Shaping a minibinder against a metal-sulfur cluster assembly factor

Our target is a metal-sulfur cluster assembly factor, or possibly one domain of it. The site we are looking at takes in a helix, the strands beside it and the nearby loops.

The target sequence is: MGEEAKGEEAIRKAIMEALSSVKDPEFGVDIVNLGLIYGVDIDIATKKANIRITMTTPTCPFAGQILMDVQEKLEKIEELDEIHVELVWDPPWSADMMSEEAKTMLGAL

Our starting design, a helical minibinder of 69 residues, is: QDYTFYNFYQFAYYYILRRLRDEGASEEEIEEFAEEAATIAYERGGNRNFYRVFKRIFREFLRRFRRRR

Structure prediction before any mutation:
């Protein structure tokens, strides 16, 4: 395992921890457990990351708050020079994308 | 309606509200700034670069807003 692979793993952990601290106010569940994170791409050589995020509906009334929280949390990651947040809508989010932990907490299967 | 732009406008509105409400901006000024800044940032930065471009545009708007006071 090279130094870059270990560095990428640490950065990925930091990103996921930051995203796990962001809650969707409608569900009271963090956006990672809610299944809103479709991907995280890290380029160690350029210190850039791209995060692909969706919303539970395309017209989510809390989108501004969620996106601001995401931006503020990710900006604190010192190992990265540039972080991109990309909104994606395919596939559309569904409750089946929630973690088993989240489904249990909300009483959904 | 463009769902990506709609969500980016929501971000722009809350970003500006939090920073300009205490500086005396009216609700109409905040909405106008949000619409203009989000439109320009989305046009120039697209989906991936919206936030970076928006923050740069916001700093320019902030300087103009304060000069008019």
């Amino acid at each position: 395992m090279g130094e870059e692979a270990k560095g990428e793993e640490a950065i990925r952990k930091a990103i996921m921890e930051a995203l796990s601290s962001v809650k969707d106010p409608e569900f009271g569940v963090d956006i990672v457990n809610l299944g809103l994170i479709y991907g995280v791409d890290i380029d160690i050589a350029t210190k850039k990351a791209n995060i692909r995020i969706t919303m539970t509906t395309p017209t989510c009334p809390f989108a501004g708050q969620i996106l601001m929280d995401v931006q503020e949390k990710l900006e604190k990651i010192e190992e990265l020079d540039e972080i991109h947040v990309e909104l994606v809508w395919d596939p559309p989010w569904s409750a089946d994308m929630m973690s088993e932990e989240a489904k249990t907490m909300l009483g959904a299967l | 309606q463009d769902y990506t732009f709609y969500n980016f406008y929501q971000f722009a509105y809350y970003y500006i509200l939090r920073r300009l409400r205490d500086e005396g901006a009216s609700e109409e000024e905040i909405e106008e700034f949000a619409e203009e800044a989000a439109t320009i940032a989305y046009e120039r930065g697209g989906n991936r670069n919206f936030y970076r471009v928006f923050k740069r545009i916001f700093r320019e708007f902030l300087r103009r807003f304060r000069r008019r006071r």

Every structure and outcome here reflects a prediction model's view of the interface, and none is a laboratory measurement. We compare each design with the best so far, the baseline. Changes are always in the binder, and the residues they touch belong to the target.

We begin with Tyr3→Glu, in the binder's first helix, where the tyrosine rests against the target's Pro58, Thr59 and Trp89. In simulations of the complex, this design is predicted to bind less favorably than the baseline. Glutamate still reaches Pro58 and Trp89 but loses Thr59, so it may simply cover less of this patch.

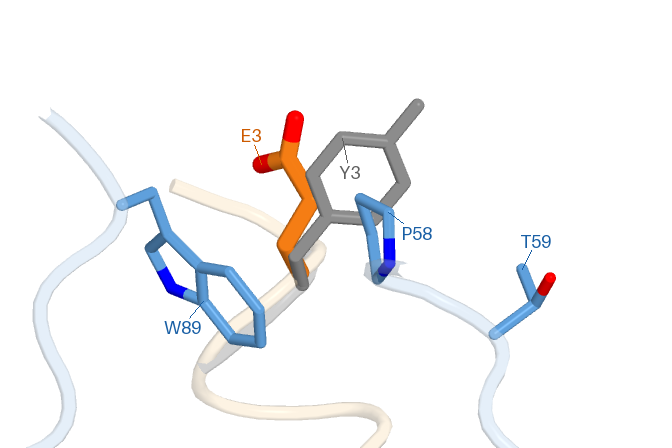
Tyr3→Glu beside Pro58, Thr59 and Trp89, with the old side chain gray, the new one orange and target residues blue. Each close-up shows one of several predicted models, with close polar atoms joined by dashes; the discussion ignores those that don't recur across predictions.

A turn along the helix comes Asn7→Ala. The asparagine hydrogen-bonds to the backbone of Pro58 and touches Ala63, Leu87 and Trp89. With this change, the binder is expected to bind more tightly, and we have a new baseline. Alanine only grazes Ala63, Gly64, Leu67 and Leu87, while the binder's Phe8 shifts from Leu87 to Leu67. Perhaps burying a polar amide in these greasy surroundings costs more than its hydrogen bond repays.

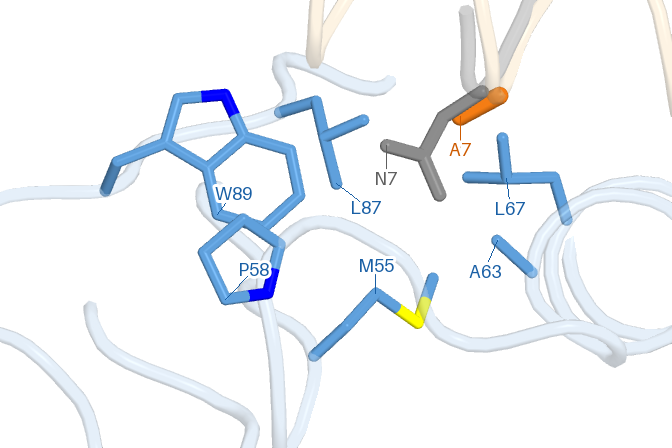
Asn7→Ala among Pro58, Ala63, Leu67, Leu87 and Trp89.

Now take Ala7→Asn with Ala25→Val, Glu36→Asp and Glu43→Asp. Of the old residues, only Ala7 meets the target, and lightly. Introduced into the baseline, the set produces a predicted loss in binding. Asn7 recovers its former contacts, and the binder's Phe8 leaves Leu67 for Leu87. That fits a preference for alanine here, though the remote changes may contribute.

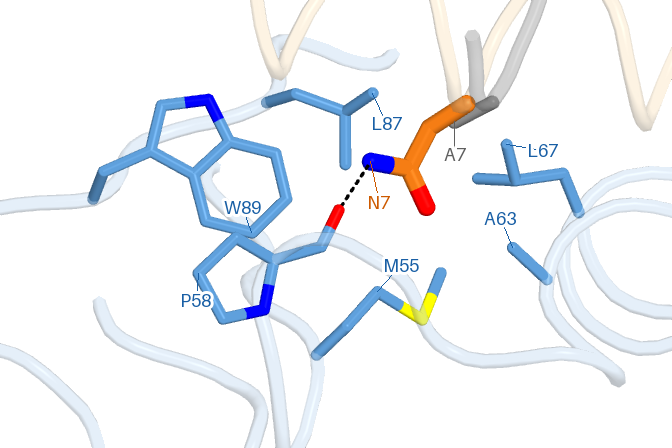
Ala7→Asn near Pro58, Ala63, Leu87 and Trp89.

The next design pairs Tyr6→Ile with Asn47→Ala. Tyr6 leans on Thr59, while Asn47, in a binder loop, lies against Glu86 and Leu87 and hydrogen-bonds to the Leu87 backbone. In simulations, this design is predicted to bind far less favorably. The model cannot place the binder reliably, so we have no new contacts to read. Alanine cannot make that side-chain hydrogen bond, which is a plausible cause, but the two changes are not separated.

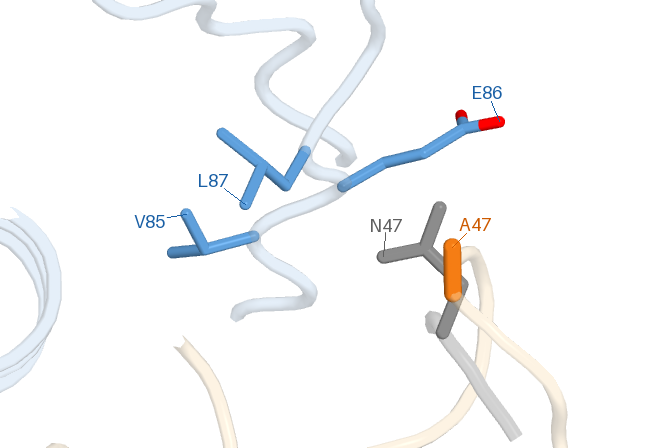
Asn47→Ala beside Val85, Glu86 and Leu87.

In the third helix we try Arg52→Lys, where arginine forms a salt bridge with Glu82. The binder is expected to bind about as tightly, and the baseline stays. Lysine keeps the bridge, suggesting that either positive side chain will serve.

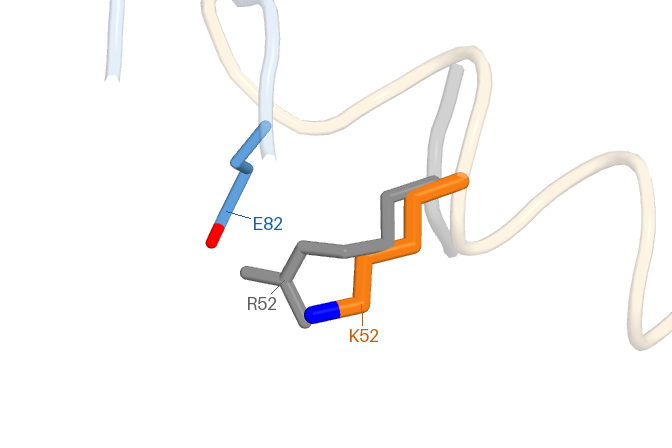
Arg52→Lys opposite Glu82.

Arg52→Lys then returns with Tyr14→Glu, Tyr51→Phe and Ile57→Val. In the baseline, Arg52 pairs with Glu82, Tyr14 touches Gln65, Tyr51 lies along Gln71 and hydrogen-bonds to Glu75, and Ile57 has no lasting target contact. Together the changes produce a predicted gain in binding, and all four are carried forward. Phe51 sits against Leu67, Gln71 and Val85, Glu14 reaches Gln65 and Met68, and Lys52 keeps its bridge. The binder's Phe8 also regains Leu87. Without its hydroxyl, the ring at 51 may settle better onto the hydrophobic surface, although we cannot credit any one change.

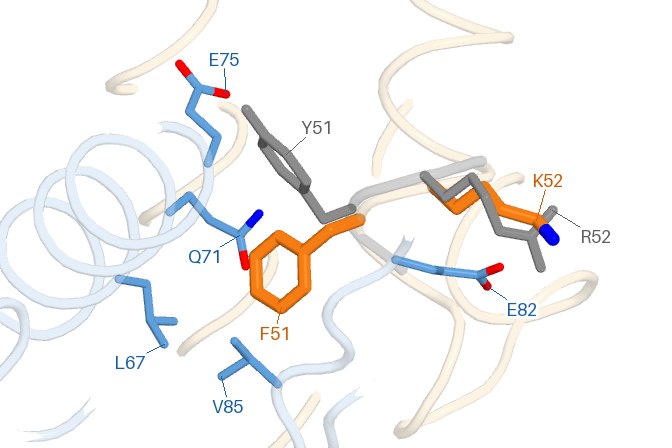
Tyr51→Phe and Arg52→Lys with Leu67, Gln71, Glu75, Glu82 and Val85.

Back in the loop, we try Asn47→Val, replacing the residue that touches Glu86 and hydrogen-bonds to Leu87. In the modelled complex, this design is predicted to bind far less favorably. Valine retains only Glu86, and the binder's Thr4 and Phe8 lose Leu87 as well. Valine is close to asparagine in size but has no polar group, so I infer that the amide's bond to the strand helps hold this whole region in place.

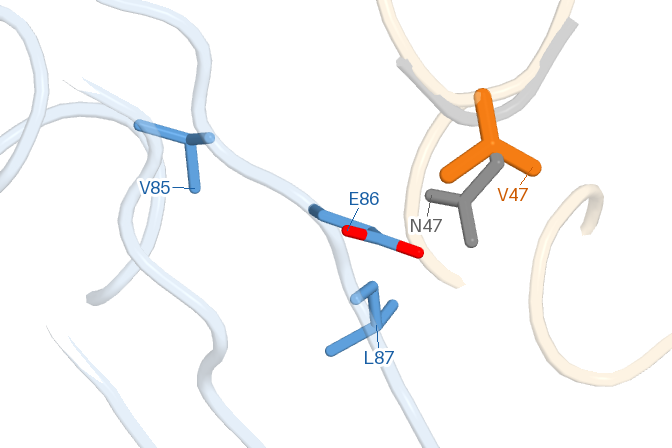
Asn47→Val against Val85, Glu86 and Leu87.

Next come Phe8→Met, Phe11→Trp, Arg18→Phe and Asn47→Ile. Phe8 covers Leu67 and Leu87, and Phe11 covers Leu67, Met68 and Gln71. Arg18 touches Met68 and pairs with Glu72, while Asn47 bonds to Leu87. With these changes, the binder is expected to bind much less tightly. No dependable arrangement of the complex emerges. Losing the Asn47 amide could be enough, so we learn little about the other three.

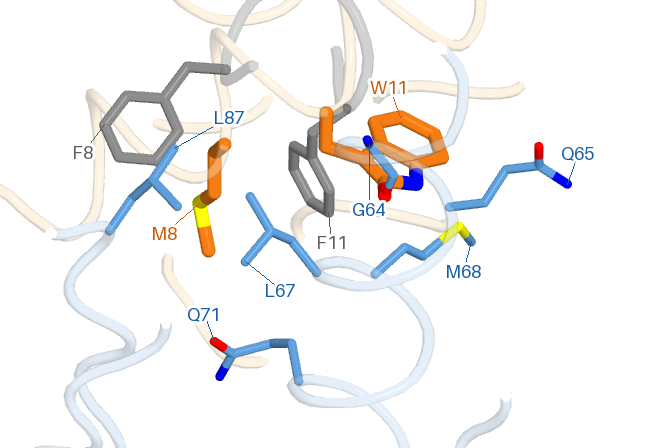
Phe11→Trp and Phe8→Met near Leu67, Met68, Gln71 and Leu87.

Consider Thr4→Ile with Tyr6→Gln. Thr4 touches Leu87 and hydrogen-bonds to Trp89, and Tyr6 rests on Thr59. The pair produces a large predicted loss in binding. Ile4 touches Trp89 without the hydrogen bond and loses Leu87, while Gln6 finds no steady partner. The binder's Gln10 picks up bonds to the backbone of Ala63 and Gly64, apparently without compensating. The missing threonine hydroxyl is a reasonable suspect, though it is not tested alone.

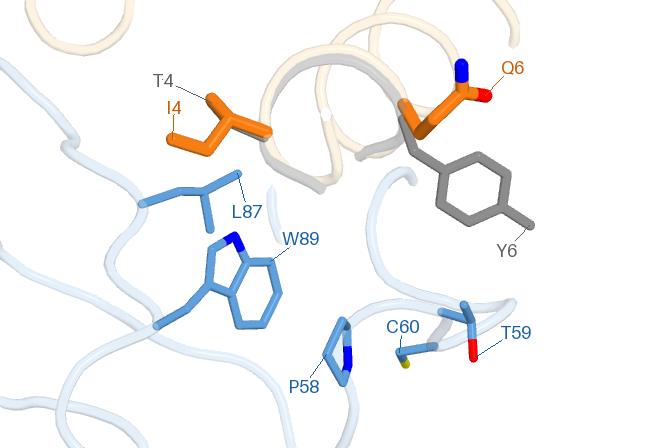
Thr4→Ile and Tyr6→Gln near Pro58, Thr59, Leu87 and Trp89.

We revisit the start of the helix with Tyr3→Asp. In the present baseline, the tyrosine touches Pro58 and Trp89. In simulations, this design is predicted to bind about as favorably, and the baseline stays. Aspartate keeps both contacts, so negative charge alone is unlikely to explain the earlier glutamate result. The difference may be that tyrosine now has no Thr59 contact to lose.

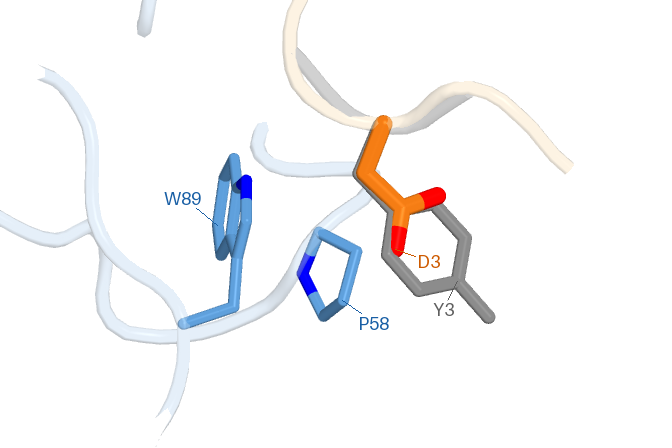
Tyr3→Asp beside Pro58 and Trp89.

Then comes Glu14→Asn, where glutamate lies against Gln65 and Met68. The binder is expected to bind about as tightly, so we keep glutamate. Asparagine holds only Met68, and the binder's Tyr15 slips off that residue. Neither those lost contacts nor the negative charge seems to count for much.

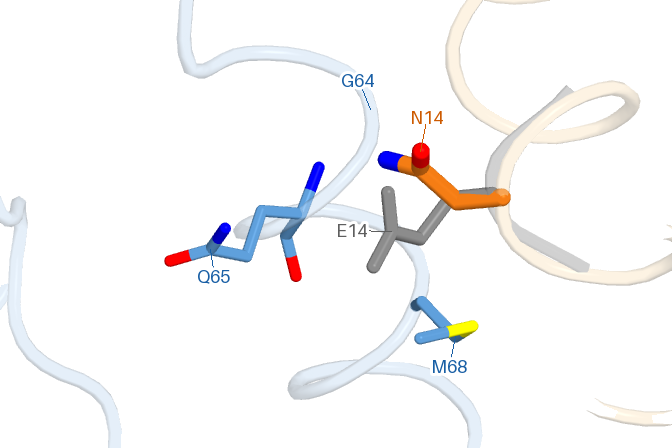
Glu14→Asn near Gly64, Gln65 and Met68.

Now we pair Phe11→Ile with Arg48→Phe. Phe11 spans Leu67, Met68 and Gln71, and Arg48 lies against His84, bonding to it through the backbone. Introduced into the baseline, these changes produce a large predicted loss in binding. Ile11 reaches only Leu67, and Phe48 just brushes His84, without the bond. The binder's Thr4 loses Leu87 and Trp89, and its Phe8 loses Leu67, even as its Arg18 gains a salt bridge with Asp69. The interface seems to shift broadly, and either change could be responsible.

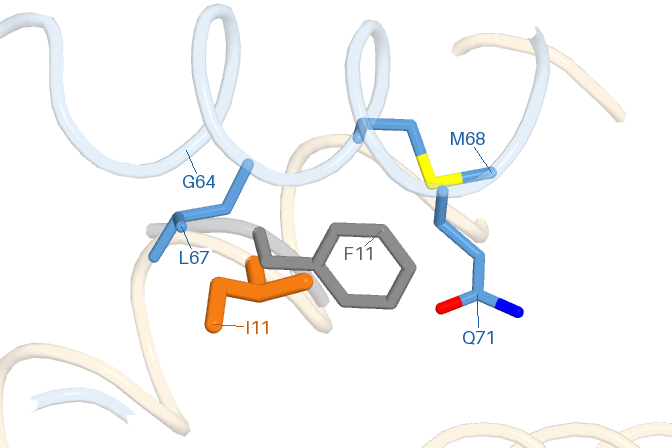
Phe11→Ile facing Gly64, Leu67, Met68 and Gln71.

The following design combines Tyr6→Val with Arg48→Lys, replacing the residues that touch Thr59 and His84, respectively. Its computed binding is about as favorable as the baseline's, so neither change is kept. Lys48 preserves both the His84 contact and the backbone bond. Val6 lets go of the target, while the binder's Gln10 again bonds to Ala63 and Gly64. Tyr6 therefore looks dispensable, which points toward Asn47 and Thr4 in the earlier pairs that altered it.

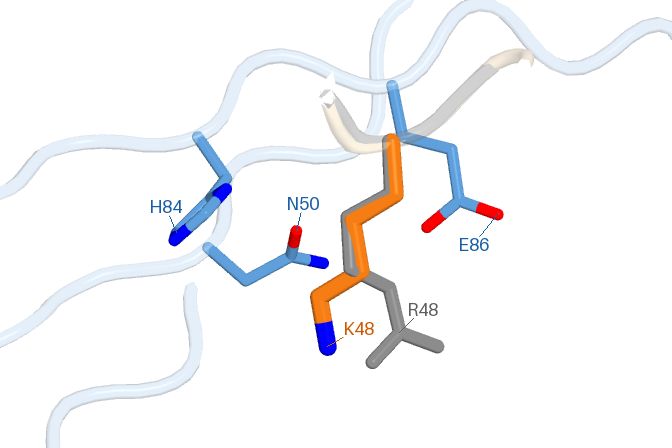
Arg48→Lys with Asn50, His84 and Glu86.

Next is Arg18→Lys with Phe33→Met. Arg18 touches Met68 and pairs with Glu72, whereas Phe33, in the second helix, has no steady target contact. With these changes, the binder is expected to bind more tightly, and both enter the baseline. Lysine keeps arginine's partners, Met33 stays off the interface, and the binder's Glu14 adds Gly64. The contacts do not really explain the gain, nor tell us which change supplies it.

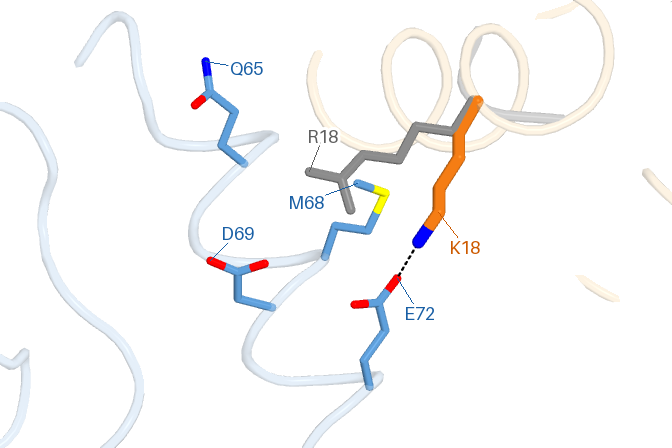
Arg18→Lys near Gln65, Met68, Asp69 and Glu72.

We turn to Tyr3→Phe, Gln10→Lys, Lys18→Tyr and Phe51→Ile. Tyr3 touches Pro58 and Trp89, and Gln10 now hydrogen-bonds to the Cys60 backbone. Lys18 meets Met68 and Glu72, while Phe51 covers Leu67, Gln71 and Val85. The set produces a predicted loss in binding. Phe3 keeps its contacts, but Lys10 only skims Pro61, Ala63 and Gly64. Tyr18 gives up the salt bridge, and Ile51 no longer reaches Leu67. Any of these missing interactions could contribute.

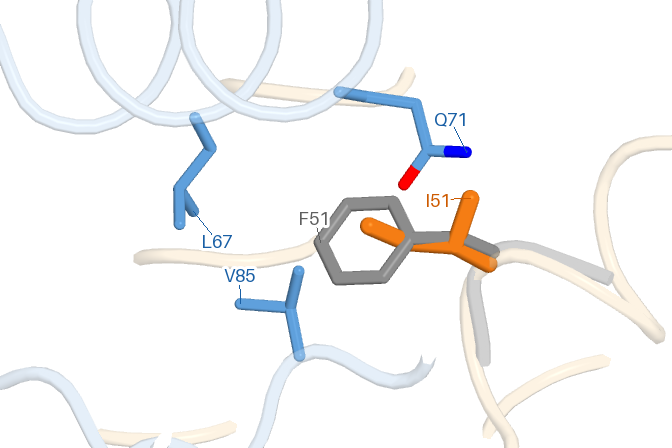
Phe51→Ile against Leu67, Gln71 and Val85.

Now take Phe51→Asn alone, replacing the ring that lies on Leu67, Gln71 and Val85. In simulations, this design is predicted to bind far less favorably. Asparagine hydrogen-bonds to Gln71 but abandons Leu67 and Val85. The binder's Phe8, Glu14 and Arg48 also lose contacts. A small polar group apparently cannot replace the hydrophobic bulk between the target's helix and strand.

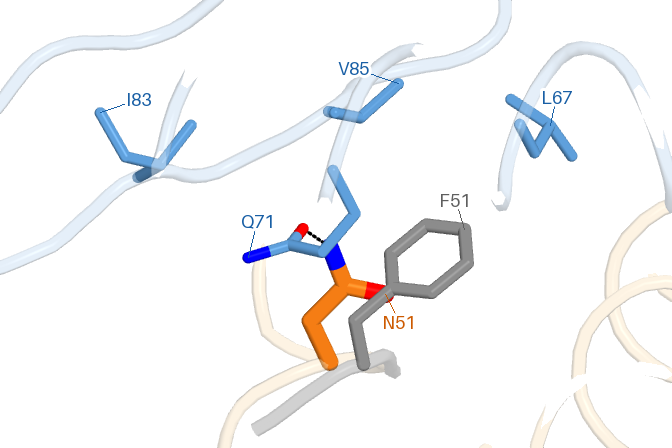
Phe51→Asn among Leu67, Gln71, Ile83 and Val85.

The best design overall thus carries Asn7→Ala, Tyr14→Glu, Arg18→Lys, Phe33→Met, Tyr51→Phe, Arg52→Lys and Ile57→Val. It is predicted to bind far better than the starting design, and its interface is modelled with confidence.

Its sequence is: QDYTFYAFYQFAYEYILKRLRDEGASEEEIEEMAEEAATIAYERGGNRNFFKVFKRVFREFLRRFRRRR

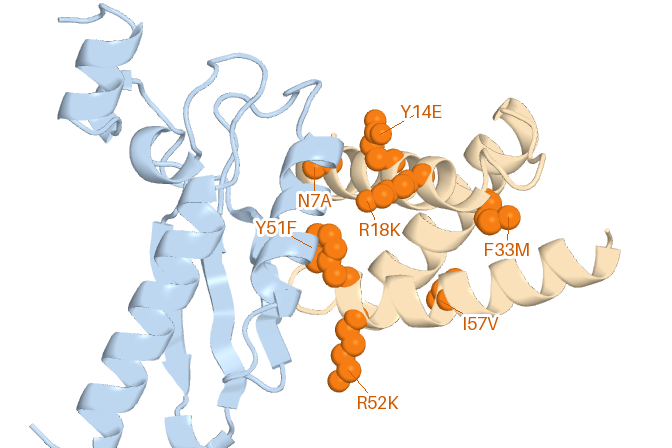
The final complex, with the target pale blue, the binder pale orange and side chains that differ from the start as orange spheres.

So what does this target want? The predictions favor a hydrophobic center, with the binder's Phe8, Phe11 and Phe51 covering the target's Leu67, Met68, Val85 and Leu87, and a small alanine at binder position 7. They also favor precise polar anchors, above all Asn47 bonding to the backbone of Leu87, and probably Thr4 bonding to Trp89. Arginine or lysine at binder position 48 keeps the backbone bond to His84.

Around the edge, the best design sets lysines at 18, 52 and 55 against the target's Glu72, Glu82 and Glu75, although the need for those charges is not tested in isolation. Binder positions 6 and 14 look more forgiving, and position 3 tolerates some substitutions. The predictions argue most clearly against a nonpolar residue at 47, a small polar one at 51 and asparagine at 7. On weaker evidence from combined changes, they also discourage isoleucine at 4 or 11 and phenylalanine at 48.